The target is an MGMT family protein.

Target sequence: MAAVISRSGVVSPLSNAADLVFHRLLVSANSDPTASITHVLMALSEGEVVSYGDIAADAGWPRHARLVARILAEGVPGCAWWRVVTATGRLVPGAEIRQSKLLVAEGVTVVHARVVDAPHGRFHRQRP

Starting nanobody, numbered sequentially along the chain rather than by an antibody scheme: EVQLVESGGGLVQAGGSLRLSCVASGITISTQALAWYRQPPGNERDWVATIDDGSTYYADSVKGRFTVSRDNAKNTLYLQMNSLEPEDTATYYCWDFDSQIWGQGTLVTVSS

The predicted pose of the binder on its target:
């Protein structure tokens, strides 16, 4: 249930759902960083744009943004790889056009190969 | 099943040329974003060139020397490599961004 984080909109008070999510993050961080990172990558949703460092931190390996980049470069079938950018929003070198098409289809704003606004995640901006 | 099979690697003298091929099956390359990467001995894979929707892009280190192209009738991606330098020595891989599949690689050795 906490593994299906939203499956029960009813969280037993923070302690059960948060504890289950927290426990899974701790177990993943302690046993296999690749599996933990892959799990976080597969959980990204439409319109959510994050940095390599965000993925690493969420996976319990906050200093391992380069490992995230390496995992993505090796290929993760089924992964929404286009949703991951640098901390400043820069797209993948050599894939900028393909990545832009995928992001724009999800409501993300891309200017000069850089994400500047997204529906969710690090680049979500409040409108005036 | 998607498969990418590279060929055309070998030993070449500095200043020489080679053309690499990547034959695809299980996909139609005309609709894909495809790339060449290379892995020098003891190093990580580096991006070389991309072809997407008729546009081509190159890493600075190969711009002007390498040309990526495809032949849709043969379902094949090419990398024409001219003015080769010893620093171009690497295993060259083709990559499909959409299926997230690598080829097995072809070794290019450039001797001085």

Every structure and binding effect described here is computed, not measured.

Problem: The first trial takes the starting nanobody as its baseline. Can D53W, in CDR2, be regarded as beneficial for engaging the target?

Solution: No, it is predicted to be detrimental. A small acid gives way to a large aromatic ring, but neither version can be placed reliably on the target, so contacts cannot explain the decline.

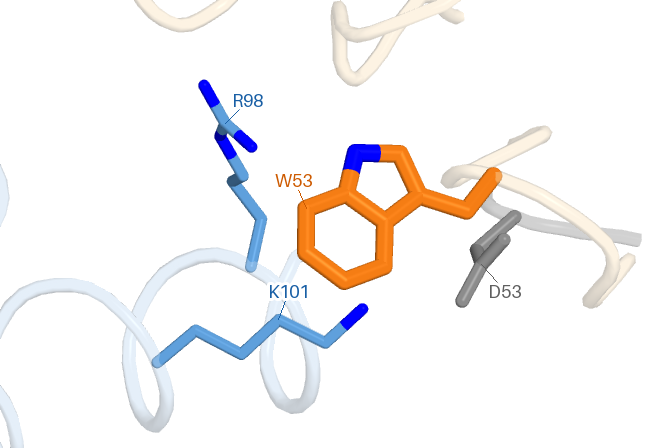
D53W near target R98 and K101, with the old side chain in gray, the new one in orange and target residues in blue. Throughout, dashed lines are the polar contacts of just the one model drawn; the text goes by what most predictions agree on, which may be fewer bonds.

Problem: What is Q100R, in CDR3, likely to do to binding?

Solution: Likely diminish it. Arginine adds length and positive charge in place of a neutral amide. The nanobody still has no settled position, which leaves the cause open.

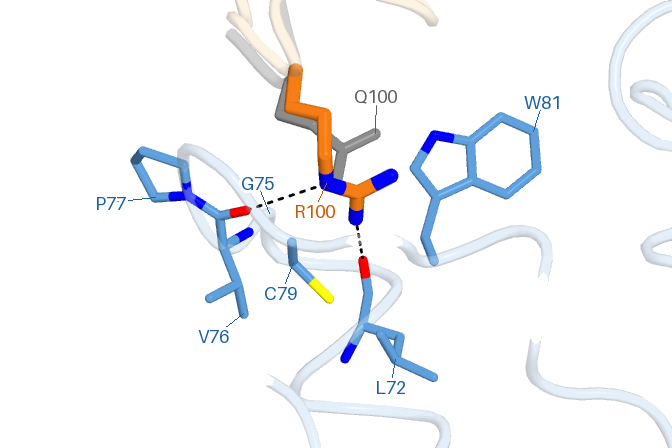
Q100R with target residues including G75, V76, P77 and W81.

Problem: Is D52Y, in CDR2, tolerated without loss of affinity?

Solution: No, predicted affinity falls. Tyrosine removes a negative charge and adds bulk, but without a dependable complex we cannot tell which matters.

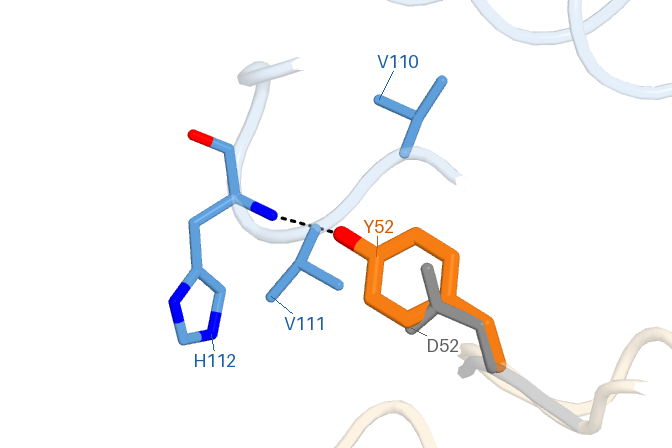
D52Y near target V110, V111 and H112, with the earlier binder superimposed on the variant's pose.

Problem: How would you characterise the impact of W95N, in CDR3, on the bound state?

Solution: The modelled bound state is destabilised. Asparagine offers much less nonpolar surface than tryptophan, a possible cause, though the placement is uncertain with either residue.

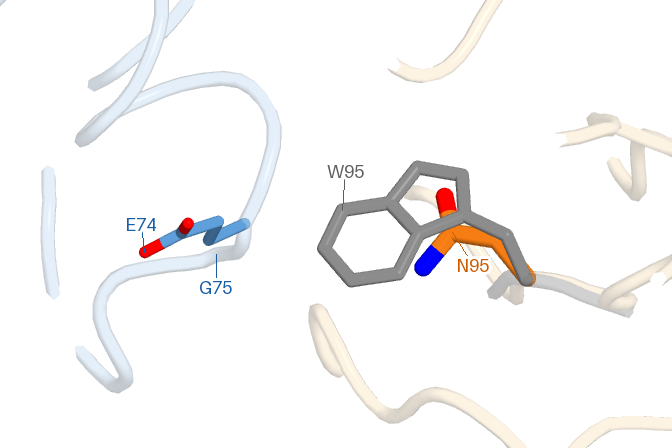
W95N beside target E74 and G75.

Problem: Can Q32W, in CDR1, be regarded as beneficial?

Solution: No, it is predicted to be inconsequential. The added ring leaves the binding mode unresolved, and the starting sequence remains the baseline.

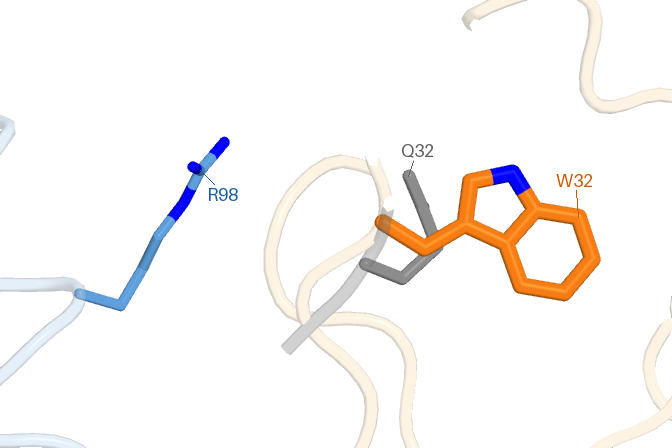
Q32W with target R98.

Problem: What is S55D, in CDR2, likely to do to binding?

Solution: Likely enhance it. The nanobody now takes up a credible position, with its D55 just brushing target K101. Attraction between the new carboxylate and the basic helix carrying target R98 and K101 may help orient it, although so light a contact is only a partial explanation. S55D joins the baseline.

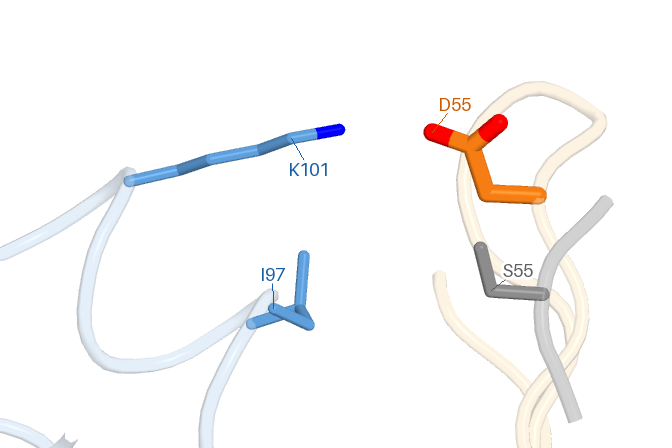
S55D beside target I97 and K101.

Problem: Is D98S, in CDR3, tolerated without loss of affinity?

Solution: No, predicted affinity drops sharply. Binder D98 forms a salt bridge with target R98, and with serine the nanobody no longer docks convincingly. A short, neutral hydroxyl cannot replace the charge pairing, which suggests that this bridge is an anchor.

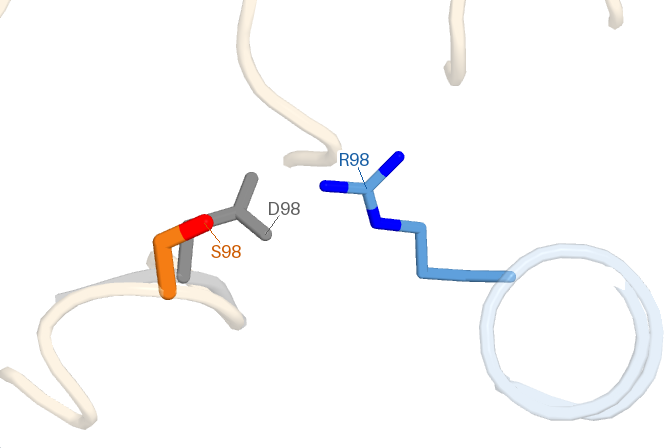
D98S and target R98, with the variant superimposed on the baseline pose.

Problem: How does F97L, in CDR3, affect the bound state?

Solution: It is predicted to destabilise it. Binder F97 rests against target W81 and A95 and makes a backbone hydrogen bond to W81. Leucine keeps that bond but packs against target A95 and R98, giving up the packing against W81.

Elsewhere, binder W95 and Q100 lose their packing against target G75 and V76, respectively, while framework Y37 and W47 pick up target P93. The aromatic ring seems to seat CDR3 in a way these gains cannot make up for.

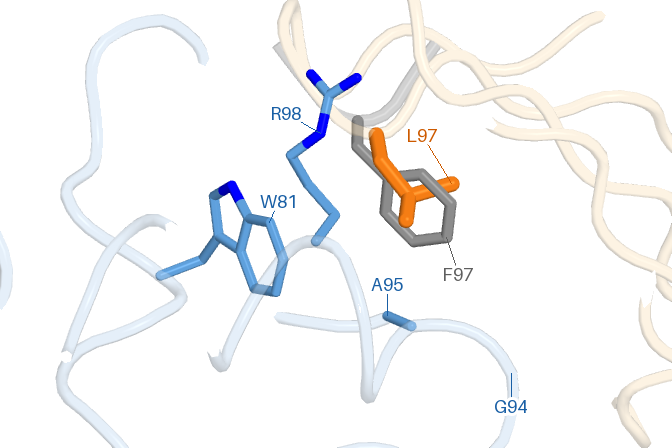
F97L among target W81, G94, A95 and R98.

Problem: Can T50I, in CDR2, be regarded as helpful for engaging the target?

Solution: No, it is predicted to be highly detrimental. Binder T50 hydrogen-bonds to the backbone of target G94, whereas the isoleucine variant has no reliable placement. Both side chains are branched, but isoleucine is larger and lacks the hydroxyl, so it probably leaves a backbone group unpaired and may crowd the loop.

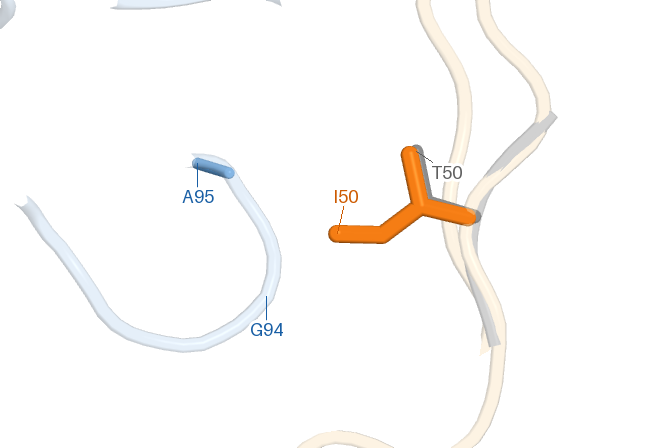
T50I near target G94 and A95, with the variant overlaid on the baseline pose.

Problem: What is A33S, in CDR1, likely to do to binding?

Solution: Likely diminish it greatly. The methyl of binder A33 lies against target R98, and with serine the complex becomes uncertain. The spot may suit only a small nonpolar group, since a hydroxyl is costly to bury without a partner.

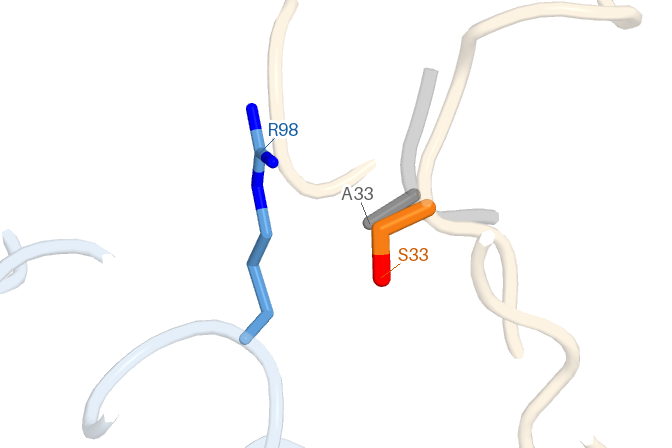
A33S beside target R98.

Problem: Is D98E, in CDR3, tolerated without loss of affinity?

Solution: No, a large loss is predicted. Glutamate retains the charge with which binder D98 pairs with target R98, yet the defined binding mode disappears. Since serine also fares badly, the position appears to need both the negative charge and the shorter reach of aspartate.

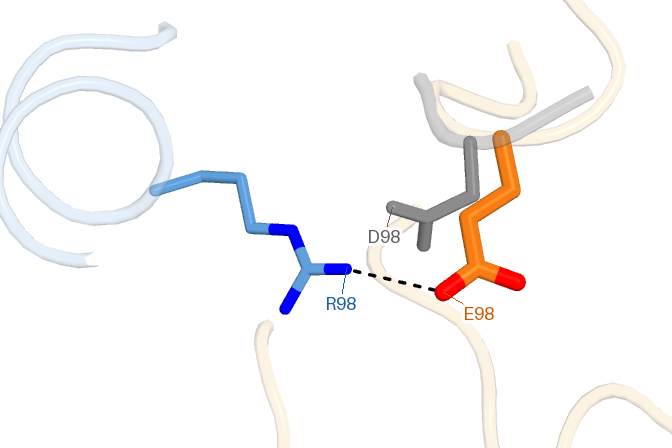
D98E beside target R98.

Problem: How would you characterise the impact of I101F, in CDR3, on the bound state?

Solution: The modelled bound state is stabilised. Isoleucine only grazes target P77, while phenylalanine packs against it. An aromatic face is a good partner for a proline ring, which plausibly accounts for the gain. The baseline now carries S55D/I101F.

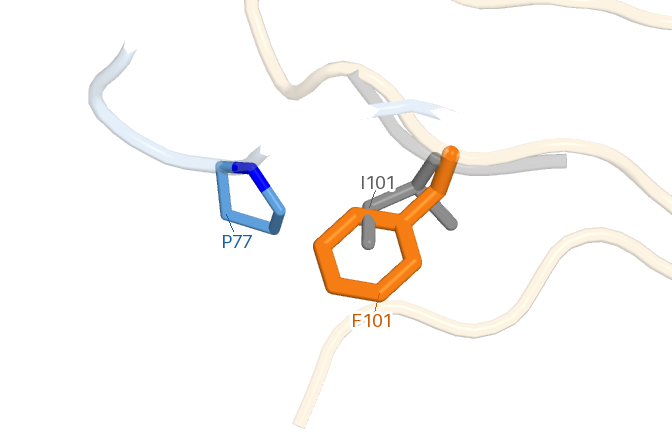
I101F beside target P77.

Problem: Can Y57T, in CDR2, be regarded as beneficial for engaging the target?

Solution: Yes, the predicted benefit is large. Binder Y57 leans on target I97, which threonine scarcely reaches. However, binder D55 now packs against I97, and binder D52 gains both packing against target R98 and a hydrogen bond to its backbone.

The tyrosine may have been holding CDR2 away from the helix, so judge a substitution by what happens to its neighbours too. The baseline becomes S55D/Y57T/I101F.

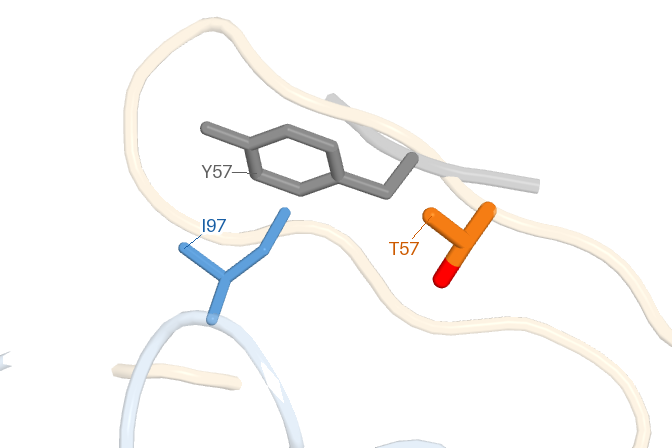
Y57T beside target I97.

Problem: What is A33W, in CDR1, likely to do to binding?

Solution: Likely diminish it severely. Alanine fits against target R98, while the tryptophan variant finds no convincing position, presumably because the ring has no room. Together with the serine result, this points to a tight site that accepts neither bulk nor polarity.

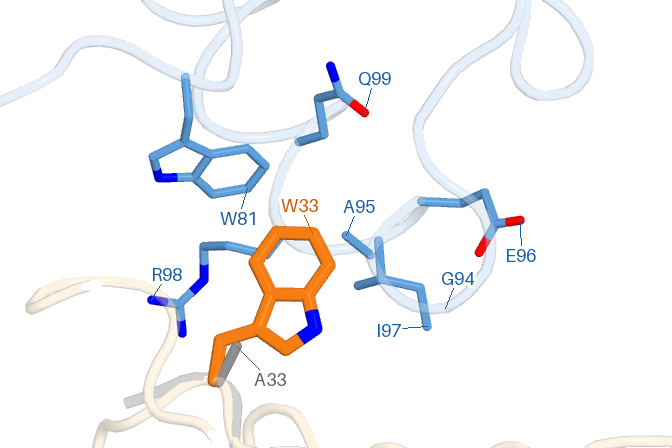
A33W with target W81 and G94 through Q99, the variant superimposed on the baseline pose.

Problem: Is S99L, in CDR3, tolerated without loss of affinity?

Solution: Yes, with predicted affinity about unchanged. Either residue makes only glancing contact with target P77. Binder Q100 and F101 lose their packing against that proline, and Q100 its hydrogen bond to the backbone of target V76. The contacts do not explain why this costs so little. With nothing gained, the baseline keeps serine.

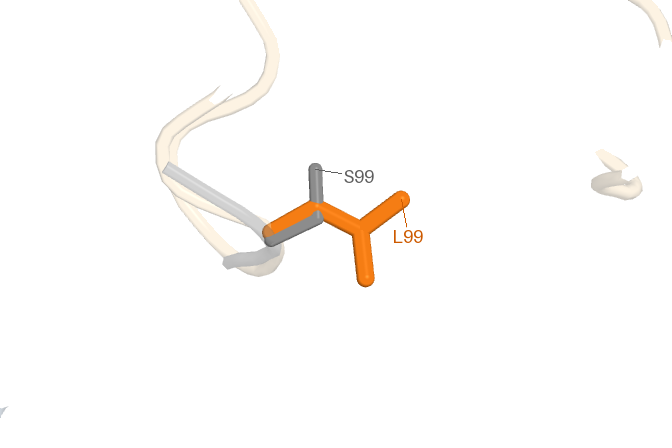
S99L, with no target residue near enough to be drawn.

Problem: How does W95T, in CDR3, affect the bound state?

Solution: It is predicted to destabilise it strongly. Binder W95 covers target G75, whereas threonine makes no lasting contact. Binder Q100 also loses its bond to the backbone of target V76 and its packing against P77. As with F97L, framework Y37 and W47 gain contact with target P93 without offsetting the loss. Glycine leaves the backbone exposed, and a broad ring probably covers it in a way threonine cannot.

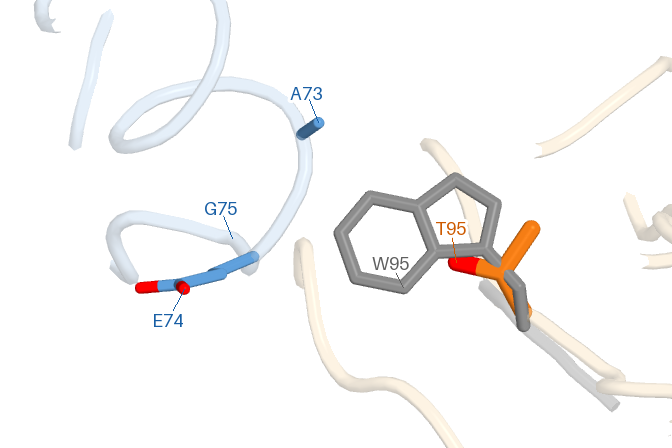
W95T near target A73, E74 and G75.

Problem: Can F97S, in CDR3, be regarded as beneficial?

Solution: No, it is predicted to be very detrimental. In this baseline, binder F97 nestles against target W81, G94 and A95, with its backbone bond to W81 in place. With serine, the nanobody cannot be positioned reliably. Leucine kept a defined complex in an earlier baseline, so nonpolar bulk seems necessary here and an aromatic ring preferable.

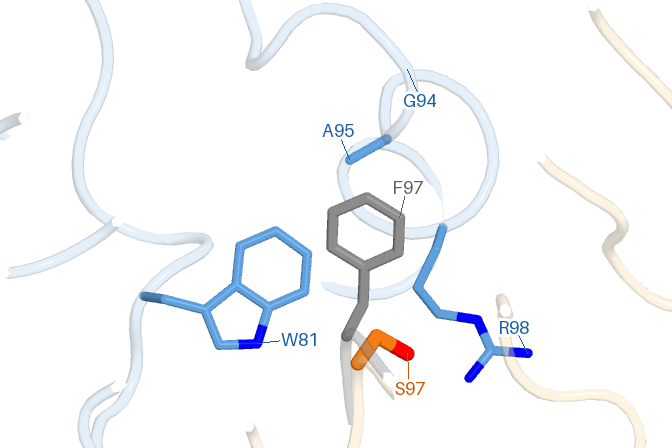
F97S among target W81, G94, A95 and R98, with the variant overlaid on the baseline pose.

The best design is S55D/Y57T/I101F. It is predicted to bind far better than the starting nanobody, and its interface is modelled with confidence.

Final sequence: EVQLVESGGGLVQAGGSLRLSCVASGITISTQALAWYRQPPGNERDWVATIDDGDTTYADSVKGRFTVSRDNAKNTLYLQMNSLEPEDTATYYCWDFDSQFWGQGTLVTVSS

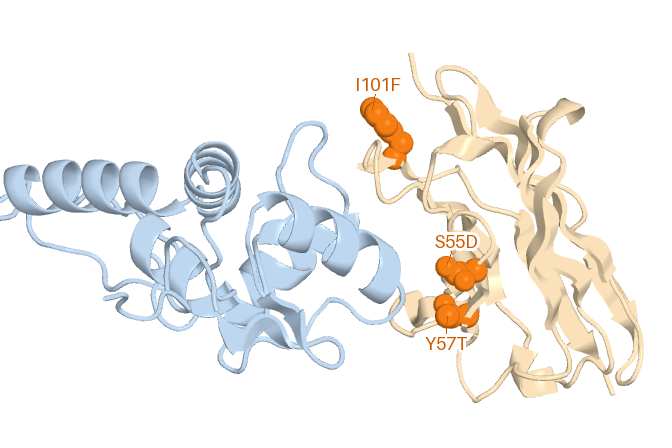
The whole final complex, with the target in pale blue, the binder in pale orange and the side chains of S55D/Y57T/I101F as orange spheres.

What, then, does this target want? At its basic helix, the predictions favor short acids on the binder: D98 pairs with target R98, D52 with R98 and K101, and D55 lies against I97. They also favor a small, nonpolar alanine at binder position 33, and threonine over tyrosine at 57.

Around target W81, G94 and A95, they favor an aromatic ring at binder position 97 and a hydroxyl at 50 to bond with the backbone of G94, a residue that framework W47 also contacts.

Along target A73 to P77, they favor broad rings and backbone hydrogen bonds. Binder W95 covers G75, binder F101 meets P77, and binder Q100 bonds to V76. Framework W102 bonds to target A73 and E74, though no trial tests its contribution.

The predictions argue against neutralising or lengthening binder D98, enlarging A33, making T50 nonpolar, or shrinking W95 or F97. D52Y, D53W and Q100R are also disfavored, though they are tested only on the starting design, whose placement is uncertain.